The target is a (2Fe-2S) ferredoxin domain-containing protein from Actinomycetes, possibly a single domain of it: MSGPEVVVLLCRGCYCGTRDKHPQVDHDQQEQVLEAAADAHPGLELRVVDCLDECDRSNVAVLRRPSAPPRERDTWLGGFLTERATAALVMWAEAGGDGPLPDALAGLRFRHLPPRRRARG

The starting design is a 93-residue minibinder: QSDLEFFASMPLSTKRAMMRALFEADDSSDPERTVRRRYRRISEREREFFERAARLLRRARSGDAEGRAAVDEMFSQFLKALIEAARERRRRQ

Structure prediction before any mutation:
């Protein structure tokens, strides 16, 4: 078993993490905090990704537990914009992401439905 | 010494313990019991800080602008401390 216990996917590339859409948010700080957590915790990996196809809910982050049953692997968070939410995600991820969703994150959780992922080609 | 200055001066391990306790109080159906478990192991100044911080969180939830600003600054200081600790660890290696 050589993979991470917890992965945080942080959307950066579309409109997530841009000042144009959320000028009041320190997007770089969010990324730097998650990077610091991953550096300090060997079982926690940060993956900065270009687009998670949910930019209407920006900022988007996903906590993934790779060894969890398929329907339990990913927790999708939208409107991930505050320092309180960032702190809550860090502490939850450091604890393994398998406990109850912290109340600070509960209102941010959504079901990912990728209705526009179909490509013709 | 203001509460924000006091928080800024705490060692990172103390900041983590405080923030975890504040999230536990926030998530708990009985936050005062959660707070009392922590009091036996922290100084009186830290306990006073924790009680005021918990009240600030309730004020911030109710929409009080001063409460929101104070809470935002506390979380900002915590996140900056996490980043700085990671940078310091790299400098020592």
């Amino acid at each position: 078993m050589s993979g991470p216990e917890v992965v945080v996917l942080l959307c950066r590339g579309c409109y997530c993490g841009t000042r144009d859409k959320h000028p009041q948010v320190d997007h770089d700080q969010q990324e730097q905090v998650l990077e610091a957590a991953a550096d300090a915790h060997p079982g926690l990996e940060l993956r900065v990704v270009d687009c998670l196809d949910e930019c209407d809910r920006s900022n988007v982050a996903v906590l993934r537990r790779p060894s969890a049953p398929p329907r339990e692997r990913d927790t999708w968070l939208g409107g991930f914009l505050t320092e309180r939410a960032t702190a809550a995600l860090v502490m939850w991820a450091e604890a393994g992401g398998d406990g109850p969703l912290p109340d600070a994150l509960a209102g941010l959780r959504f079901r990912h439905l990728p209705p526009r992922r179909r490509a013709r080609g | 010494q203001s509460d924000l200055e006091f928080f800024a001066s705490m060692p990172l391990s103390t900041k983590r313990a405080m923030m975890r306790a504040l999230f536990e109080a926030d998530d708990s159906s009985d936050p005062e019991r959660t707070v009392r478990r922590r009091y036996r192991r922290i100084s009186e100044r830290e306990r006073e800080f924790f009680e005021r911080a918990a009240r600030l969180l309730r004020r911030a939830r109710s929409g009080d602008a001063e409460g929101r600003a104070a809470v935002d600054e506390m979380f900002s200081q915590f996140l900056k401390a996490l980043i700085e600790a990671a940078r310091e660890r790299r400098r020592r290696q």

The site is a mostly helical surface, roughly target residues 29–41, 83–94 and 102–104, which the binder meets with its helices 2 and 5. All structures and outcomes here are computed predictions, and none is measured. Each trial makes substitutions in the running best, initially the starting design, and is compared with it. Residues belong to the binder unless marked as the target's.

Problem 1. F75 rests against target E83, R84 and A87, I83 against target Q32 and V33, and A86 against target A36. Is F75->W/I83->L/A86->V likely to make the binder stickier?

Solution. No, likely far less sticky. The variant has no dependable placement on the target. Two larger side chains and a reshaped one may crowd helix 5's contact face.

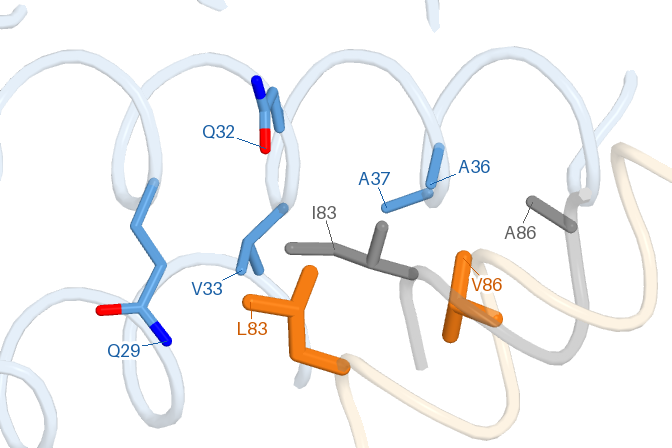
I83->L/A86->V near target Q32, V33 and A36, with old side chains gray, new ones orange and target residues blue. Only one of the repeated predictions is pictured each time, with dashes for its possible hydrogen bonds; the text goes by what most predictions agree on, which may be fewer bonds.

Problem 2. R61 has no stable target contact, F78 lies against target A87 and M91, and R90 forms a salt bridge with target D39. Rate R61->K/F78->N/R90->I as a modification to binding.

Solution. Very harmful, most likely. The pose becomes uncertain, plausibly because a hydrophobic contact and a charge pair disappear together.

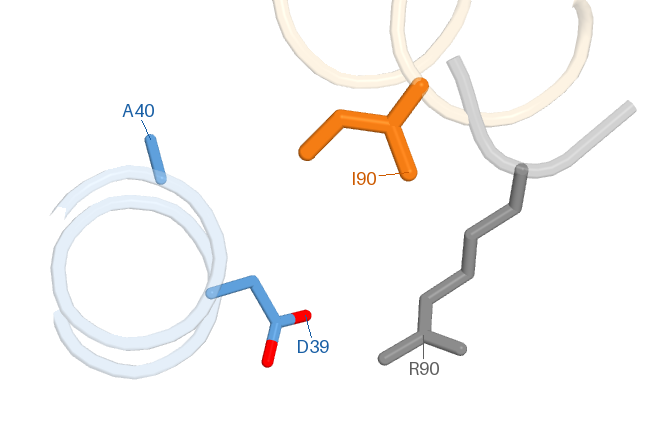
R90->I overlaid on the earlier pose, beside target D39 and A40.

Problem 3. R16 forms a salt bridge with target E94, and I83 contacts target Q32 and V33. Statement: R16->Q/I83->V would impair recognition of the target. True?

Solution. True, predicted recognition suffers. V83 keeps both partners, but neutral Q16 only grazes target E94, so the lost charge pair is a likely cause.

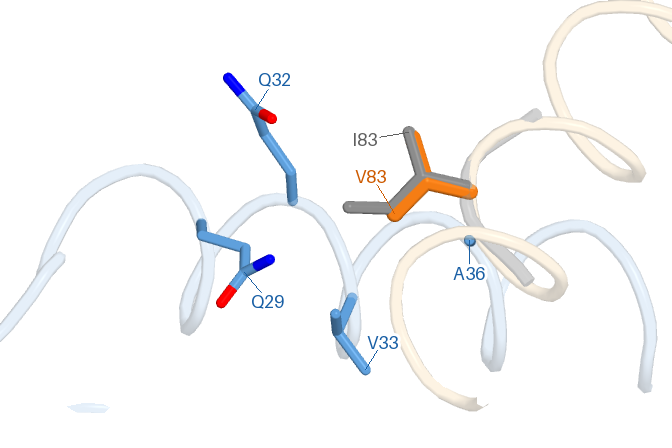
I83->V beside target Q32 and V33.

Problem 4. R20 leans on target M91, while L82 skims target V33, A36 and V90. Does R20->I/L82->F impair binding?

Solution. Yes, predicted binding is impaired. F82 reaches target H41, M91 and E94, but the pose shifts, and both I20 and F23 lose target M91. The new ring may gain its contacts at helix 2's expense.

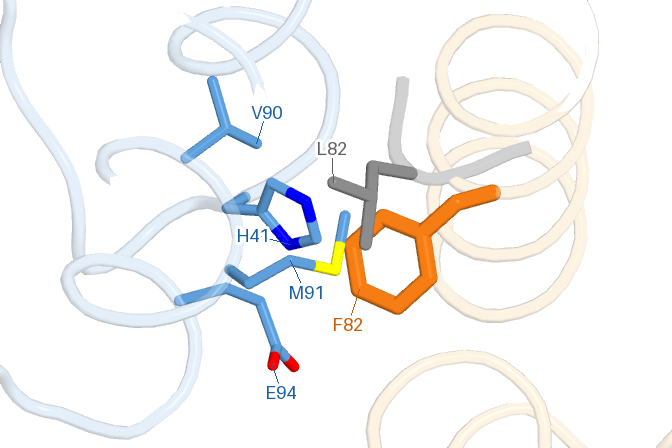
L82->F near target H41, M91 and E94, with the old binder overlaid on the new pose.

Problem 5. R20 contacts target M91, and L79 nestles among target Q29, V33, E83, T86 and A87. Say whether R20->E/L79->K raises binding.

Solution. It doesn't; it sharply lowers predicted binding, leaving no reliable pose. Lysine probably brings charge into a sheltered spot, while glutamate may be repelled by target E94.

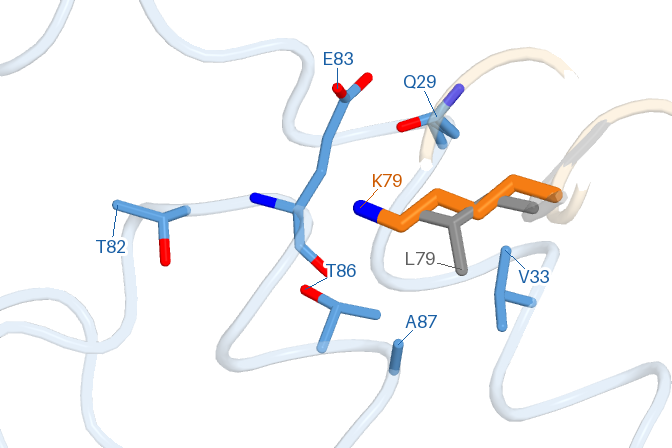
L79->K overlaid on the earlier pose, among target V33, E83, T86 and A87.

Problem 6. F23 covers target A87, A88 and M91. D27 touches target P102 and D103, hydrogen bonding to the latter's backbone despite their like charges. Is F23->Y/D27->E likely to make the binder stickier?

Solution. No, likely less sticky. Y23 trades target A87 for P102, E27 keeps only the like-charge encounter, and D26 loses its salt bridge with target R84. The longer side chains may unsettle helix 2.

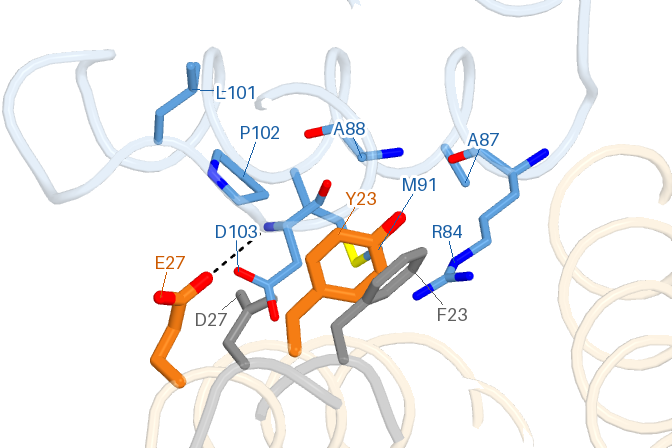
F23->Y/D27->E near target A88, M91, P102 and D103.

Problem 7. M18, in helix 2, has no lasting target contact, and R89, in helix 5, brushes target A40. Rate M18->L/R89->Y as a modification to binding.

Solution. Beneficial, most likely, and this becomes the running best. Neither new residue holds a target contact. The pose shifts: D27 gains a salt bridge with target R84, while R20 and F23 slip from target M91. These mixed changes do not clearly explain the gain.

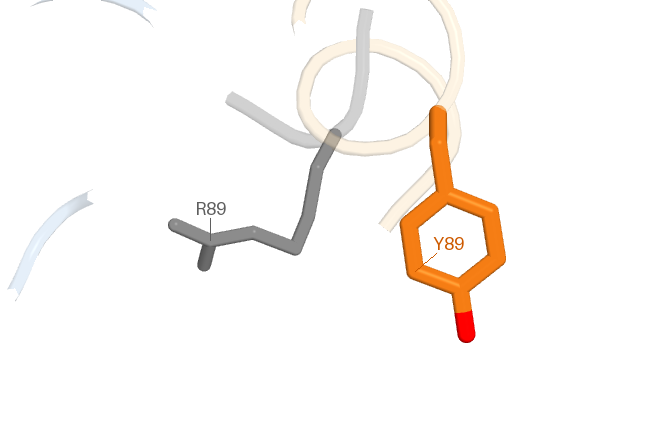
R89->Y, with the old binder overlaid on the new pose and no target residue in range.

Problem 8. R20 now just reaches target M91, and F23 lies over target R84, A87, A88 and A104. Statement: R20->M/F23->M would impair recognition. True?

Solution. True, recognition is expected to weaken. M20 still only grazes target M91, which M23 gains while losing target R84 and A104. A flexible chain may cover this patch less well than a flat ring.

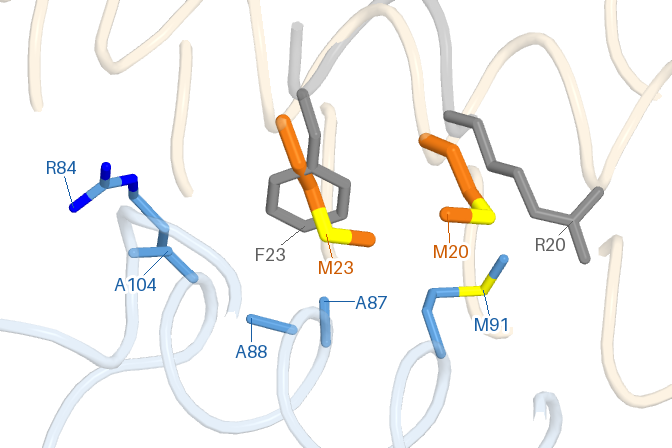
F23->M/R20->M near target A87, A88 and M91.

Problem 9. Neither Y39, in a loop, nor F49, in helix 4, has a stable target contact. Does Y39->P/F49->Y impair binding?

Solution. Yes, predicted binding is severely impaired, and no convincing pose emerges. Interface contacts offer no explanation.

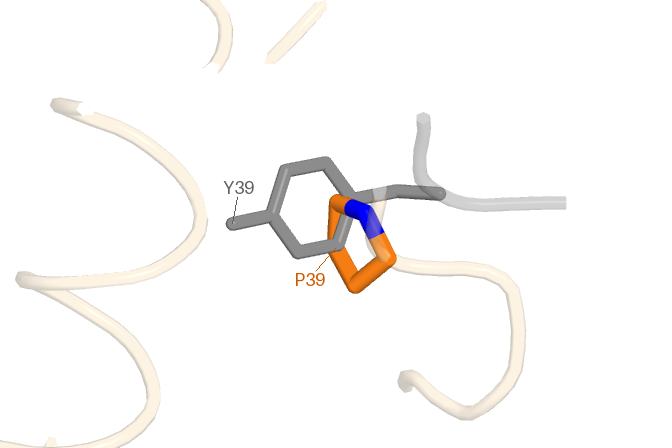
Y39->P overlaid on the earlier pose, with no target residue in range.

Problem 10. D26 forms a salt bridge with target R84, while T34 (helix 3) and A54 (helix 4) lack stable target contacts. Say whether D26->E/T34->V/A54->G raises binding.

Solution. It doesn't; predicted binding falls steeply and the pose is uncertain. Glutamate preserves the charge, whereas glycine and valine can weaken helices, so the trouble may lie in the fold.

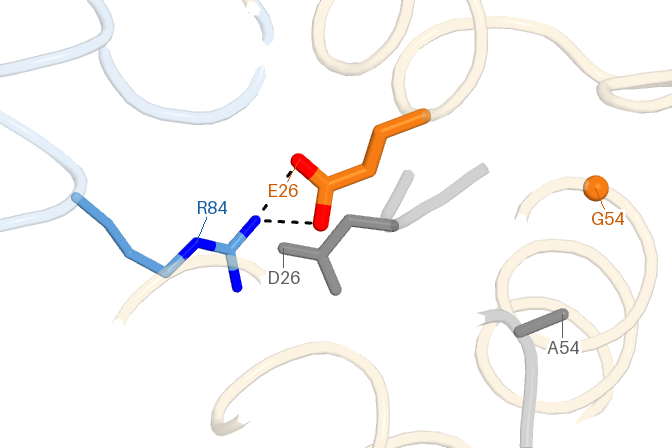
D26->E/A54->G, shown with target R84.

Problem 11. E73 sits near like-charged target E83. R90 now hydrogen bonds to target D39's backbone and touches target P42. Is E73->K/R90->S likely to make the binder stickier?

Solution. No, likely much less sticky, with no dependable pose. Removing a repulsion is not enough here, perhaps because serine lacks arginine's reach.

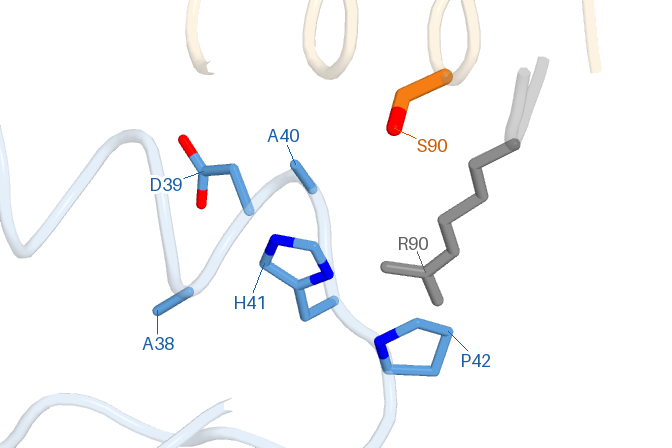
R90->S near target D39 and P42.

Problem 12. F23 covers target R84, A87, A88 and A104. D27 pairs with target R84 and touches target D103, and F75 leans on target R84. Rate F23->S/D27->E/F75->I as a modification to binding.

Solution. Very harmful, most likely. The binder cannot be placed reliably, probably because losing two rings strips away much of its hydrophobic contact.

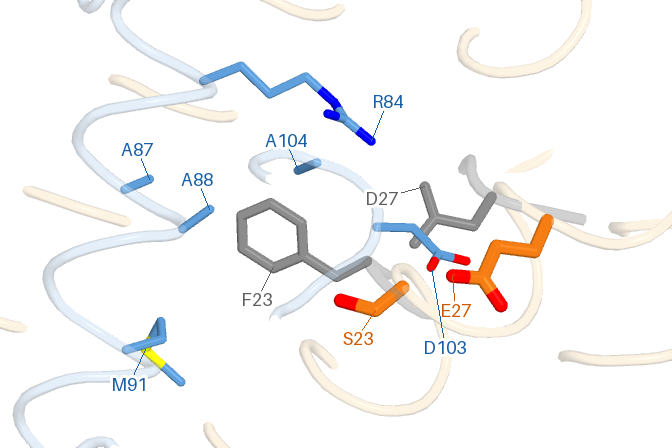
F23->S/D27->E overlaid on the earlier pose, near target R84, A87 and D103.

Problem 13. R16 pairs with target E94, L79 rests on target A87 and V90, and A86 skims target A40 and H41. Statement: R16->S/L79->Y/A86->V would impair recognition. True?

Solution. True, predicted recognition is badly impaired and the pose is unresolved. Serine gives up the salt bridge, and tyrosine and valine may be too bulky.

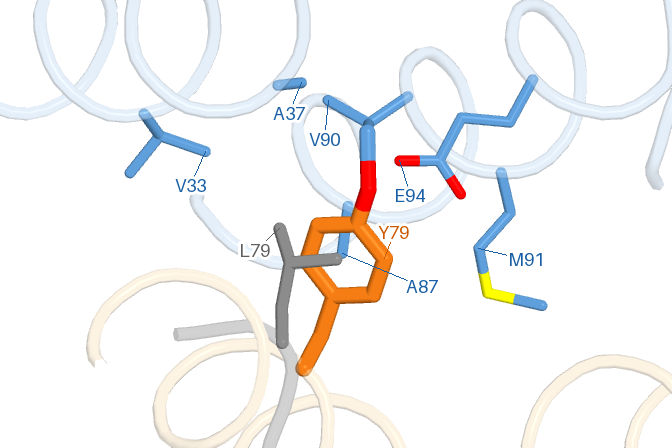
L79->Y near target V33, A87 and V90.

Problem 14. E46 and F49, in helix 4, and Y89 all lack stable target contacts. Does E46->D/F49->Y/Y89->R impair binding?

Solution. No, it improves predicted binding and becomes the running best. D46 and Y49 make no lasting contact, and the restored R89 brushes target A36, D39 and A40. The pose shifts, bringing R20 and F23 back onto target M91 and F78 onto target A87. This hydrophobic contact may outweigh D27's lost salt bridge with target R84.

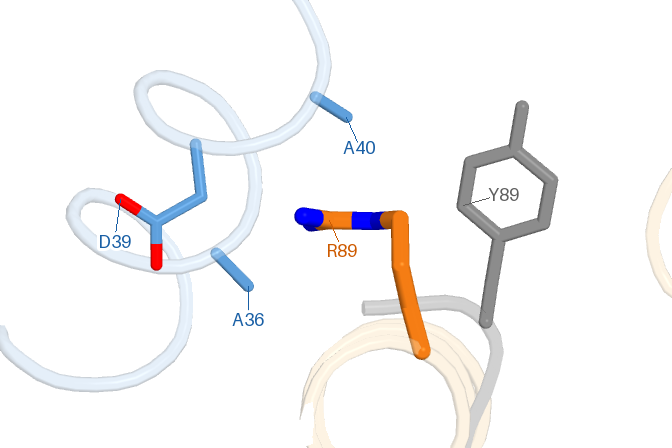
Y89->R near target A36, D39 and A40, with the old binder overlaid on the new pose.

Problem 15. L4, in helix 1, has no stable target contact, and D26 pairs with target R84. Say whether L4->R/D26->E raises binding.

Solution. It does, by prediction, and is carried forward. R4 makes no lasting contact. E26 keeps the salt bridge and also touches target A104, while R89 pairs with target D39. Glutamate's extra reach may help, and its success here points toward its companions in trial 10, though the background differs.

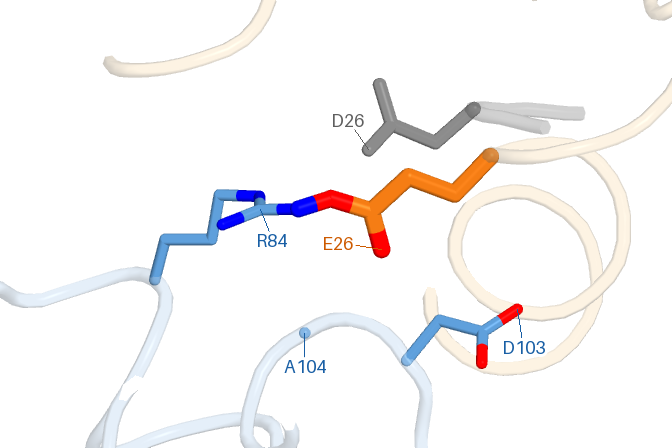
D26->E beside target R84, D103 and A104.

Problem 16. R16 pairs with target E94, while M19 and R20 lie against target M91. Is R16->Q/M19->W/R20->N likely to make the binder stickier?

Solution. No, likely far less sticky, and the placement is doubtful. The charge pair goes, and bulky tryptophan and short asparagine may fit poorly around target M91.

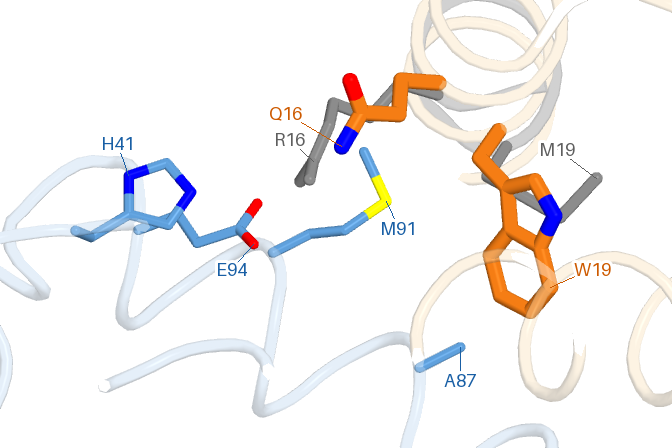
M19->W/R16->Q overlaid on the earlier pose, near target M91 and E94.

Problem 17. D27 sits near like-charged target D103, L79 contacts target V33, E83, T86 and A87, and K80 grazes target Q29. Rate D27->N/L79->Y/K80->L as a modification to binding.

Solution. Very harmful, most likely, with no trustworthy pose. Tyrosine is again a suspect, since it may overfill leucine's space.

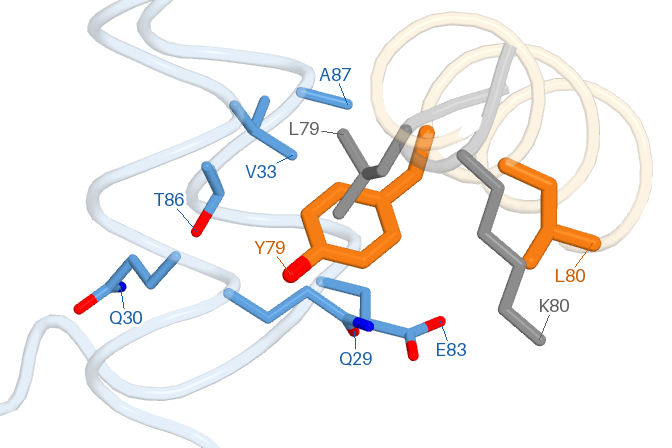
L79->Y/K80->L near target Q29, V33, E83 and A87.

Problem 18. S9, in helix 1, and loop residues R38 and Y39 have no stable target contacts. Statement: S9->E/R38->G/Y39->P would impair recognition. True?

Solution. Not true; predicted recognition improves, giving a new running best. None of the new residues holds a target contact, and R89 swaps its salt bridge with target D39 for a hydrogen bond to target A36's backbone. The contacts leave the gain unexplained. Both substitutions from trial 9 are now present, so their effect seems to depend on context.

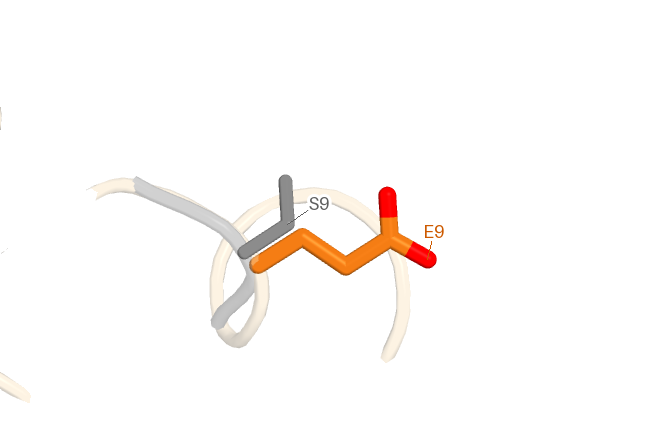
S9->E, with no target residue in range.

This variant is the overall best, predicted to bind far better than the start and with a confidently modelled interface. It carries L4->R/S9->E/M18->L/D26->E/R38->G/Y39->P/E46->D/F49->Y, and among these only E26 contacts the target.

Final sequence: QSDREFFAEMPLSTKRALMRALFEAEDSSDPERTVRRGPRRISERDREYFERAARLLRRARSGDAEGRAAVDEMFSQFLKALIEAARERRRRQ

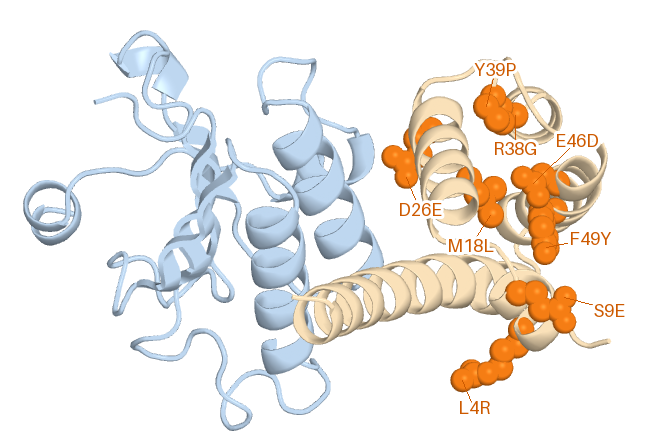
The final complex, with the target pale blue, the binder pale orange and side chains that differ from the start as orange spheres.

The predictions favor a hydrophobic center: F23 and F78 over target A87 and M91, M19 and the stem of R20 against target M91, and F75 against target R84. Alongside it, they favor aliphatic L79 and I83 against target V33, and small A86 facing target A36. Around the edge, they favor positive R16 for target E94 and acidic E26 for target R84, with S76 hydrogen bonding to target E83 and R89 to target A36's backbone.

They disfavor replacing the contacting phenylalanines, removing arginine at 16, 20 or 90, putting charge or a ring at 79, and enlarging 82 or 86. Substitutions always came in groups, so each single-position preference remains an inference.